Side-chain changes in a minibinder against mycothiol acetyltransferase

A lone tryptophan stands out at this site on mycothiol acetyltransferase, lying near an aspartate-rich loop and a strand crowded with charged side chains. The binder placed against it was a 65-residue miniprotein. All structures here were models, and the effects on binding were computed from them rather than measured.

Target sequence: MTAPLEVRDARVEDADAVASIHVRSWRAAYRGLIDQEVLDSLSIPERAANWRRFIAEPLPTSLGILVAVRDGAVLGWASLGSGRDVDGVDDGEVYGIYADPDAWSTGVGRALLTAAEERIVDAGHTRAYLWVLDGNDRADAFYARQSWELDGATKIDERAGFTLREHRRMKMLAR

Starting binder sequence: MEKNAEEVVFVEDFKGKAYIRYRFPDGRVKVEKFKSWKELLKYRRKNIRYIIENGIDYRIIRYKR

Folding the sequences together gives this model.
């Protein structure tokens, strides 16, 4: 007998769970794609402090921070809002979706993405986009199954100490 | 260089245009255009020490289609 999966808005008390999933999912998903030194340097306390702030004081562009919960345990999260890139200011954007590695392939990602799409539509957007790290075949397969299509855009995002190479997927959202 | 910025993004967009996007603590955004990516990189080299020393977040983003 399996408890139902619920998707709801994050609360400040979820911040530690969200941060733990953030770090655990990055280490699991990006091994071999992002420098191991960068992955090893991720700080759960720093992430939790940031998530506490963002949940308590949402940025103007945010349309929500969602958590997927089963049996009182947070299994995944999604962050979404208005498009942050110069050609996407009128679009919705999924900023990130991550599930605890132990909950992969259990429907958590799909539930979060569905809820994020609904929130974006409710905010008045008819189109949404997201970025996927190059080489992340698991994420590409997941988004393709949910009808998010490559739109041909790529970017190189250089930060202090490392570089992210990403490609974009886009979905037309109809009511 | 916008000294009160909290984030500086050096951008080459889909059309090859080069610019800097500044974001300030109050959420305000300012854009400064450059003749070319090469000229923007020269500007970055001139200012990168200031950016790092003052804790300003920075990124370099190059878009392609």
């Amino acid at each position: 007998m399996t408890a139902p999966l619920e998707v709801r808005d994050a609360r400040v008390e979820d911040a530690d769970a969200v941060a733990s999933i953030h770090v655990r999912s990055w280490r699991a998903a990006y091994r071999g794609l992002i420098d191991q030194e960068v992955l090893d340097s991720l700080s759960i306390p720093e992430r939790a402090a940031n998530w506490r702030r963002f949940i308590a004081e949402p940025l103007p562009t945010s349309l929500g921070i969602l958590v997927a919960v089963r049996d009182g345990a947070v299994l995944g999260w999604a962050s979404l809002g208005s498009g942050r890139d110069v050609d996407g200011v009128d679009d919705g954007e999924v900023y990130g979706i991550y599930a605890d590695p132990d909950a992969w392939s259990t429907g958590v990602g799909r539930a979060l993405l569905t809820a994020a799409e609904e929130r974006i539509v409710d905010a008045g957007h008819t189109r949404a986009y997201l970025w996927v790290l190059d080489g992340n075949d698991r994420a590409d397969a997941f988004y393709a199954r949910q009808s998010w299509e490559l739109d041909g855009a790529t970017k190189i995002d250089e930060r202090a100490g490392f570089t992210l190479r990403e490609h974009r997927r886009m979905k037309m959202l109809a009511r | 260089m916008e000294k009160n910025a909290e984030e500086v993004v050096f951008v080459e967009d889909f059309k090859g245009k080069a610019y800097i996007r500044y974001r300030f603590p109050d959420g305000r955004v300012k854009v400064e255009k450059f003749k070319s990516w090469k000229e923007l990189l020269k500007y970055r080299r001139k200012n990168i020490r200031y950016i790092i020393e003052n804790g300003i977040d920075y990124r370099i983003i190059r878009y392609k289609r």

In the starting model, the binder's fourth strand paired with the target's strand through backbone hydrogen bonds, from binder Ile60, Arg62 and Lys64 to target Glu158, Ile156 and Thr154. Mutations always refer to the binder, and residues numbered above 65 belong to the target. Each variant was built on and compared with the baseline, the best design up to that point.

F14N left the binder's predicted hold on the target far looser. Phe14, in a binder loop, had packed against target Asp87 and Ala153, and with asparagine no reliable complex emerged. A small polar amide probably could not cover the surface that the ring had.

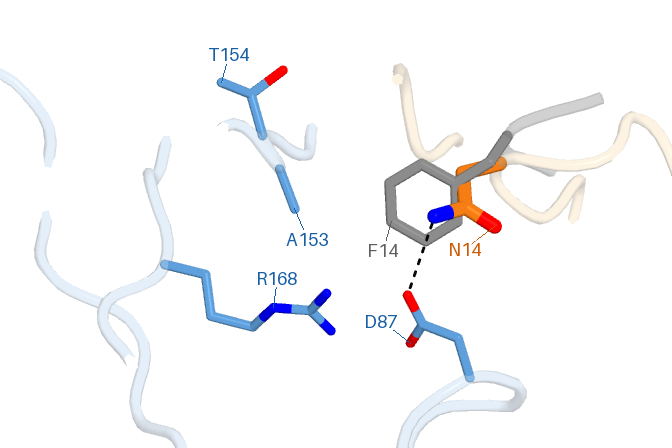
F14N beside target Asp87, Ala153, Thr154 and Arg168, with the old side chain gray, the new one orange and target residues blue. Only one of the repeated predictions is pictured each time, with dashes for its possible hydrogen bonds; the description keeps to bonds found in a majority of the models.

With Y63N, binding would probably be severely compromised. Tyr63, on the fourth strand, had hydrogen-bonded to target Asp85 and rested against Asp85, Trp131 and Lys155. The variant had no dependable placement. Asparagine can form hydrogen bonds, but it presumably lacked the reach and flat surface needed here.

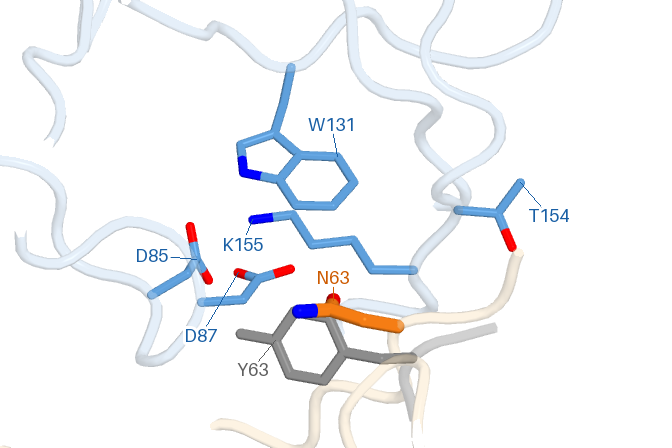
Y63N with target Asp85, Trp131 and Lys155.

Following R21I/I61L/Y63M, predicted binding was sharply reduced. Binder Arg21, on the second strand, had made no lasting contact, while Ile61, on the fourth, had lain against target Lys155 and Asp157. No convincing complex formed. Methionine lacks the ring and hydroxyl of Tyr63, a plausible cause, although the three mutations were not separated.

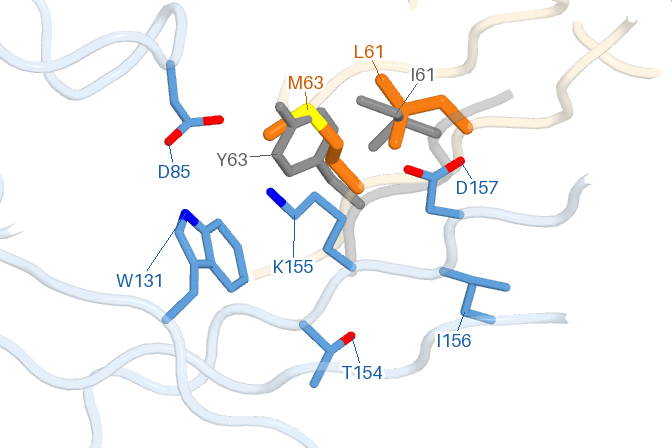
Y63M and I61L near target Asp85, Trp131, Lys155 and Asp157.

Modelled binding under F14E/R59E/Y63F was badly impaired. Arg59, on the binder's fourth strand, had formed a salt bridge with target Asp157 and packed against Arg159, despite the positive charges of Arg159 and Lys155. The variant put acids where they would face Asp87 and Asp157 and removed the Tyr63 hydroxyl. Any of these could explain its failure to dock reliably.

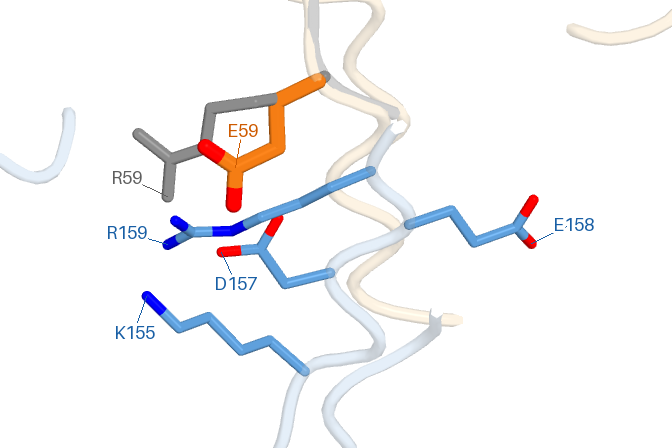
R59E laid onto the earlier design's pose, with target Lys155, Asp157, Glu158 and Arg159.

I61Y left the predicted grip about as it was. Tyrosine kept the packing against target Asp157 but not Lys155. Binder Arg59 lost both its salt bridge and its unfavorable closeness to Lys155, while Phe14 gained contact with target Val86. These shifts may have cancelled out, and the starting design remained the baseline.

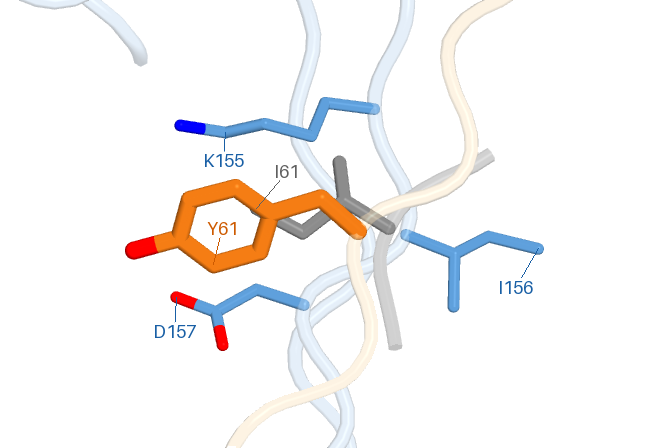
I61Y beside target Lys155, Ile156 and Asp157.

Y63R would be expected to weaken binding greatly. Arginine might in principle pair with target Asp85, yet the model found no settled position for the binder. The likely cost was losing the ring against Trp131, perhaps compounded by a positive charge near Lys155.

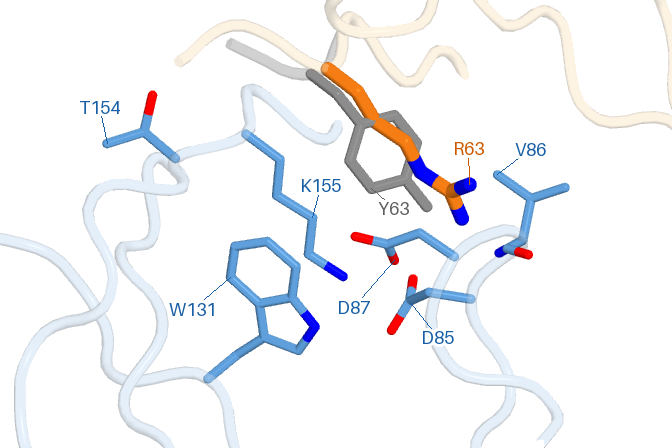
Y63R laid onto the earlier design's pose, with target Asp85, Trp131 and Lys155.

After R59A, computed binding fell steeply, and no trustworthy complex remained. Alanine could neither pair with target Asp157 nor lie along Arg159. Since I61Y had lost that salt bridge at little net cost, the arginine's long packing surface may have mattered as well as its charge.

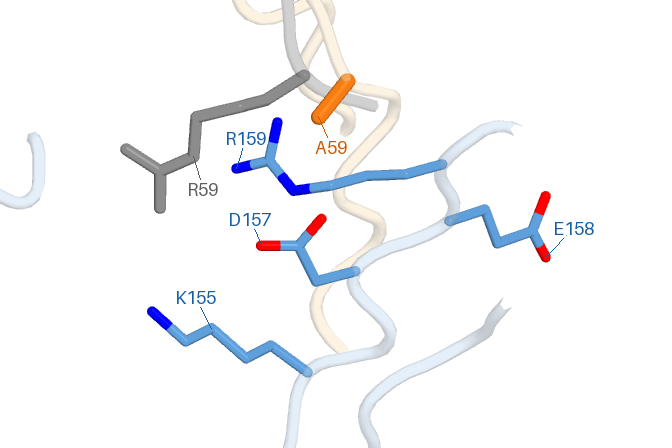
R59A near target Lys155, Asp157 and Arg159.

Predicted binding under Y19M was greatly improved. Tyr19, on the binder's second strand, had only grazed target Val86, and methionine made no persistent contact. However, binder Phe14 and Tyr63 both now packed against Val86. The slimmer, flexible side chain may have let these rings close around the valine. This variant became the baseline.

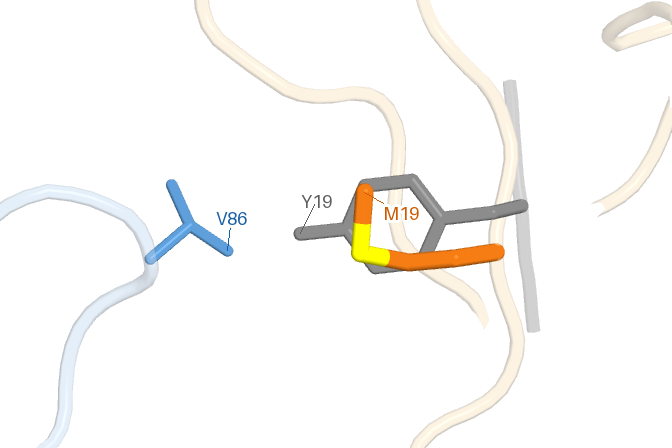
Y19M next to target Val86.

M19L/Y63W/K64Y loosened the modelled hold drastically, leaving no credible docking. Leucine replaced the noncontacting Met19, and tyrosine replaced Lys64, whose backbone had bonded to target Thr154. Tryptophan kept position 63 aromatic but was bulkier and lacked the hydroxyl for Asp85. Poor fit there was plausible, though no mutation could be blamed individually.

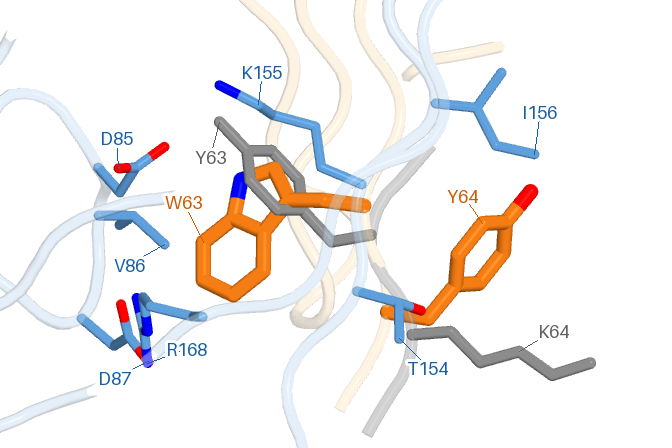
Y63W and K64Y with target Asp85, Val86, Thr154 and Lys155.

With I52L, binding would probably be essentially untouched. This position in the binder's helix made no regular target contact with either side chain, so exchanging two similar hydrophobic residues had little to act on. The baseline kept isoleucine.

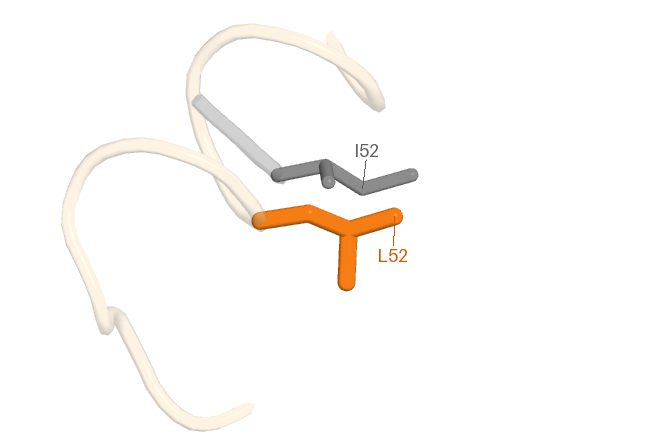
I52L, with no target residue close enough to be drawn.

Following F14L, predicted binding was reduced. Leucine still met target Asp87 and Ala153 but lost Val86, which binder Lys15 touched instead. Binder Tyr63 lost its packing against Asp85 and Val86, as did Ile60 against Glu158. A smaller hydrophobic residue thus preserved the complex, but the full ring seemed to seat it better.

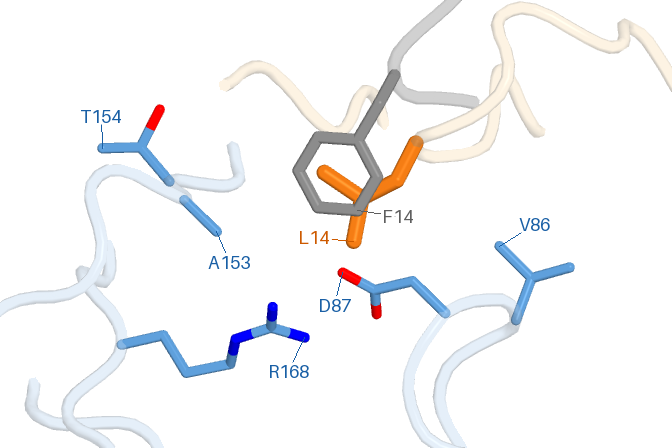
F14L beside target Val86, Asp87 and Ala153.

Computed binding under Y22F/D57P/R59K was strongly impaired. Binder positions 22 and 57, on the second and fourth strands, had no stable target contacts before or after. Lys59 stayed against target Arg159 but made no salt bridge to Asp157, and binder Ile60 and Ile61 lost packing against Glu158 and Asp157. The shorter lysine, or a proline distorting the pairing strand, may have been responsible.

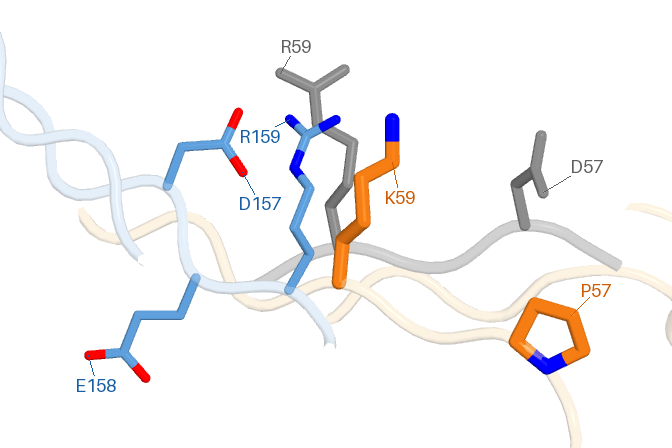
R59K and D57P near target Asp157, Glu158 and Arg159.

E12K tightened the predicted hold. Neither glutamate nor lysine at this position on the binder's first strand engaged the target consistently, so contacts did not explain the gain. A longer-range attraction to the acidic loop was one possibility. The mutation joined Y19M in the baseline.

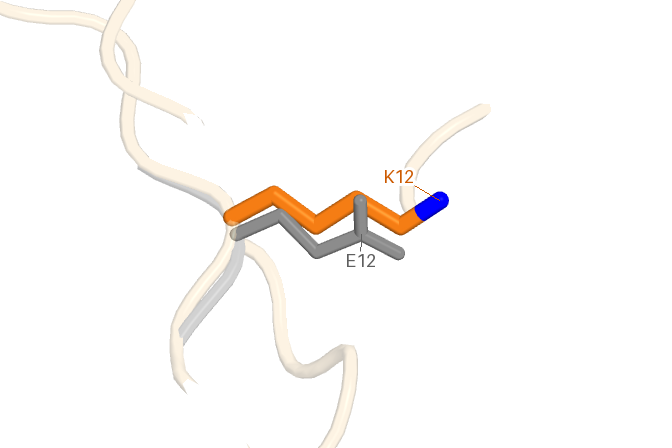
E12K, with no target residue near enough to be shown.

R62A would probably compromise binding. Binder Arg62 had packed against target Ile156 and formed a salt bridge with Glu158. Alanine kept only the backbone hydrogen bond to Ile156, and an added bond from binder Lys64 to Thr154 evidently did not compensate. Side-chain contacts across the paired strands appeared to reinforce the backbone pairing.

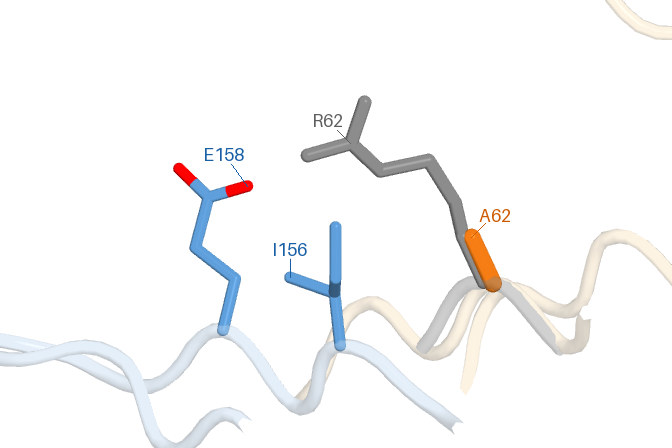
R62A facing target Ile156 and Glu158.

After V11I/K15D/R44L, modelled binding was enhanced. On the binder's first strand, Val11 had merely brushed target Val86, whereas the larger isoleucine packed against it. Loop position 15 and helix position 44 had no sustained contact in either form. The extra hydrophobic contact was the most visible explanation, but it was not tested alone, and all three mutations entered the baseline.

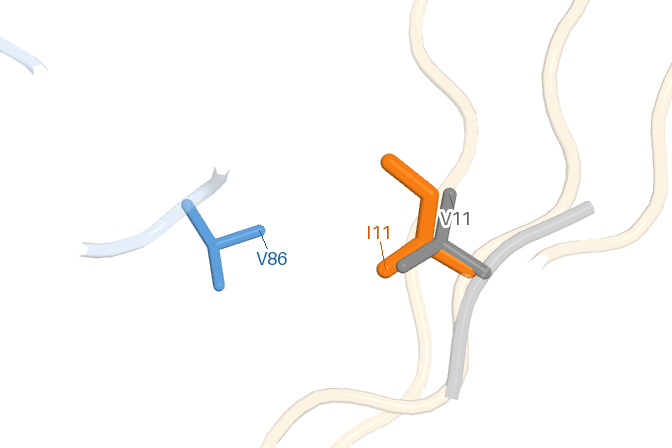
V11I beside target Val86.

Predicted binding under F14H/M19Y/R62Y was heavily impaired. His14 retained target Asp87 but lost Val86 and Ala153, and the restored Tyr19 gave up methionine's faint touch on Val86. Tyr62 kept the backbone bond and packed against Ile156 and Glu158, without the salt bridge. Binder Tyr63 also slipped off Val86, and Ile60 off Glu158. Poorer coverage of the valine and the missing charge pair may both have contributed.

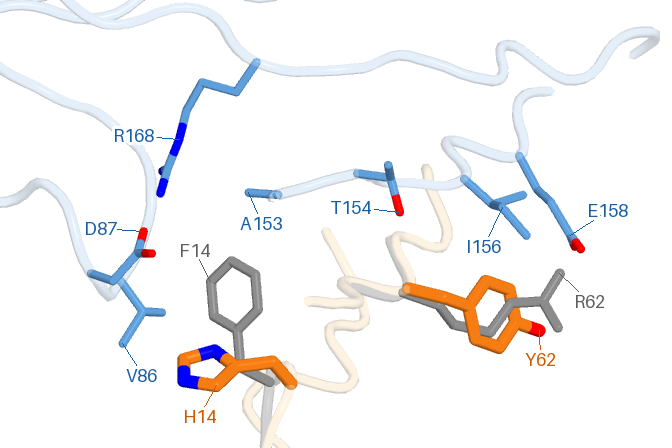
R62Y and F14H with target Val86, Asp87, Ala153, Ile156 and Glu158.

D13F/Y58F/R59K left the computed grip much weaker, with no well-defined complex. Binder Asp13, on the first strand, had lain against target Val86, and Tyr58, on the fourth, against Ala160. Both variants containing R59K had now fared badly, which cast suspicion on lysine, although each carried other mutations.

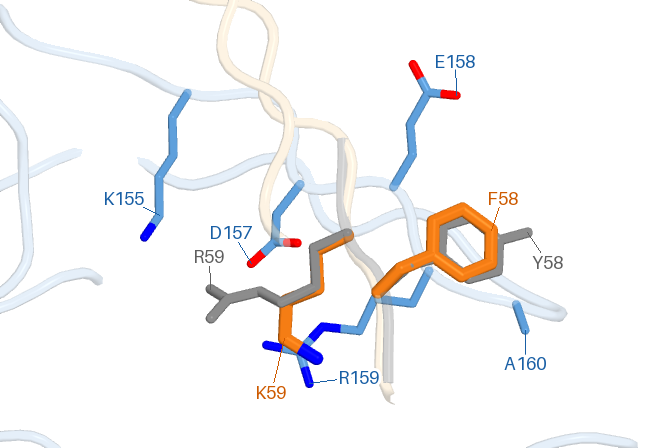
R59K and Y58F laid onto the earlier design's pose, with target Asp157, Arg159 and Ala160.

With I20V, binding would be expected to stay much the same. Neither residue at this position on the binder's second strand held a target contact, so trimming a methyl group apparently mattered little. The baseline was unchanged.

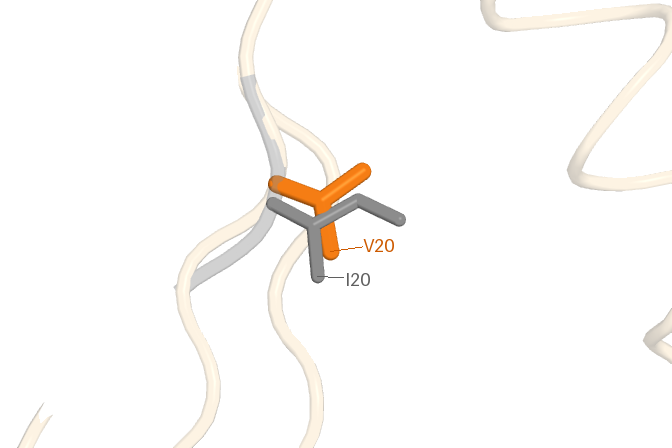
I20V, with no target residue within drawing range.

The best design overall carried V11I/E12K/K15D/Y19M/R44L and was predicted to bind far better than the start. Its confidently modelled interface also included a salt bridge from binder Glu6 to target Arg53 and a hydrogen bond from binder Arg21 to the backbone of target Arg84.

Final binder sequence: MEKNAEEVVFIKDFDGKAMIRYRFPDGRVKVEKFKSWKELLKYLRKNIRYIIENGIDYRIIRYKR

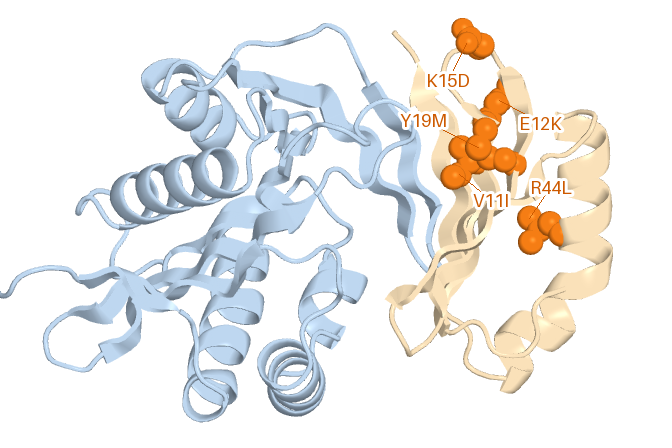
The whole final complex, with the target pale blue, the binder pale orange and side chains that differ from the start as orange spheres.

For this target, the predictions favored a binder strand paired with Thr154, Ile156 and Glu158 and supported by specific side chains. These were tyrosine at 63, offering a ring to Trp131 and a hydrogen bond to Asp85, arginine at 59 beside Asp157 and Arg159, and arginine at 62 across Ile156 and Glu158. Position 61 accepted isoleucine or tyrosine. Around the target's Val86 loop, they favored phenylalanine at 14 and methionine over tyrosine at 19, probably helped by isoleucine at 11, with lysine preferred at 12 for reasons the contacts left open.

The predictions argued against smaller or polar residues at 14, shortening either arginine and replacing Tyr63, although several of those substitutions appeared only in combination. They favored keeping these anchors intact and adjusting the residues around the target's loop.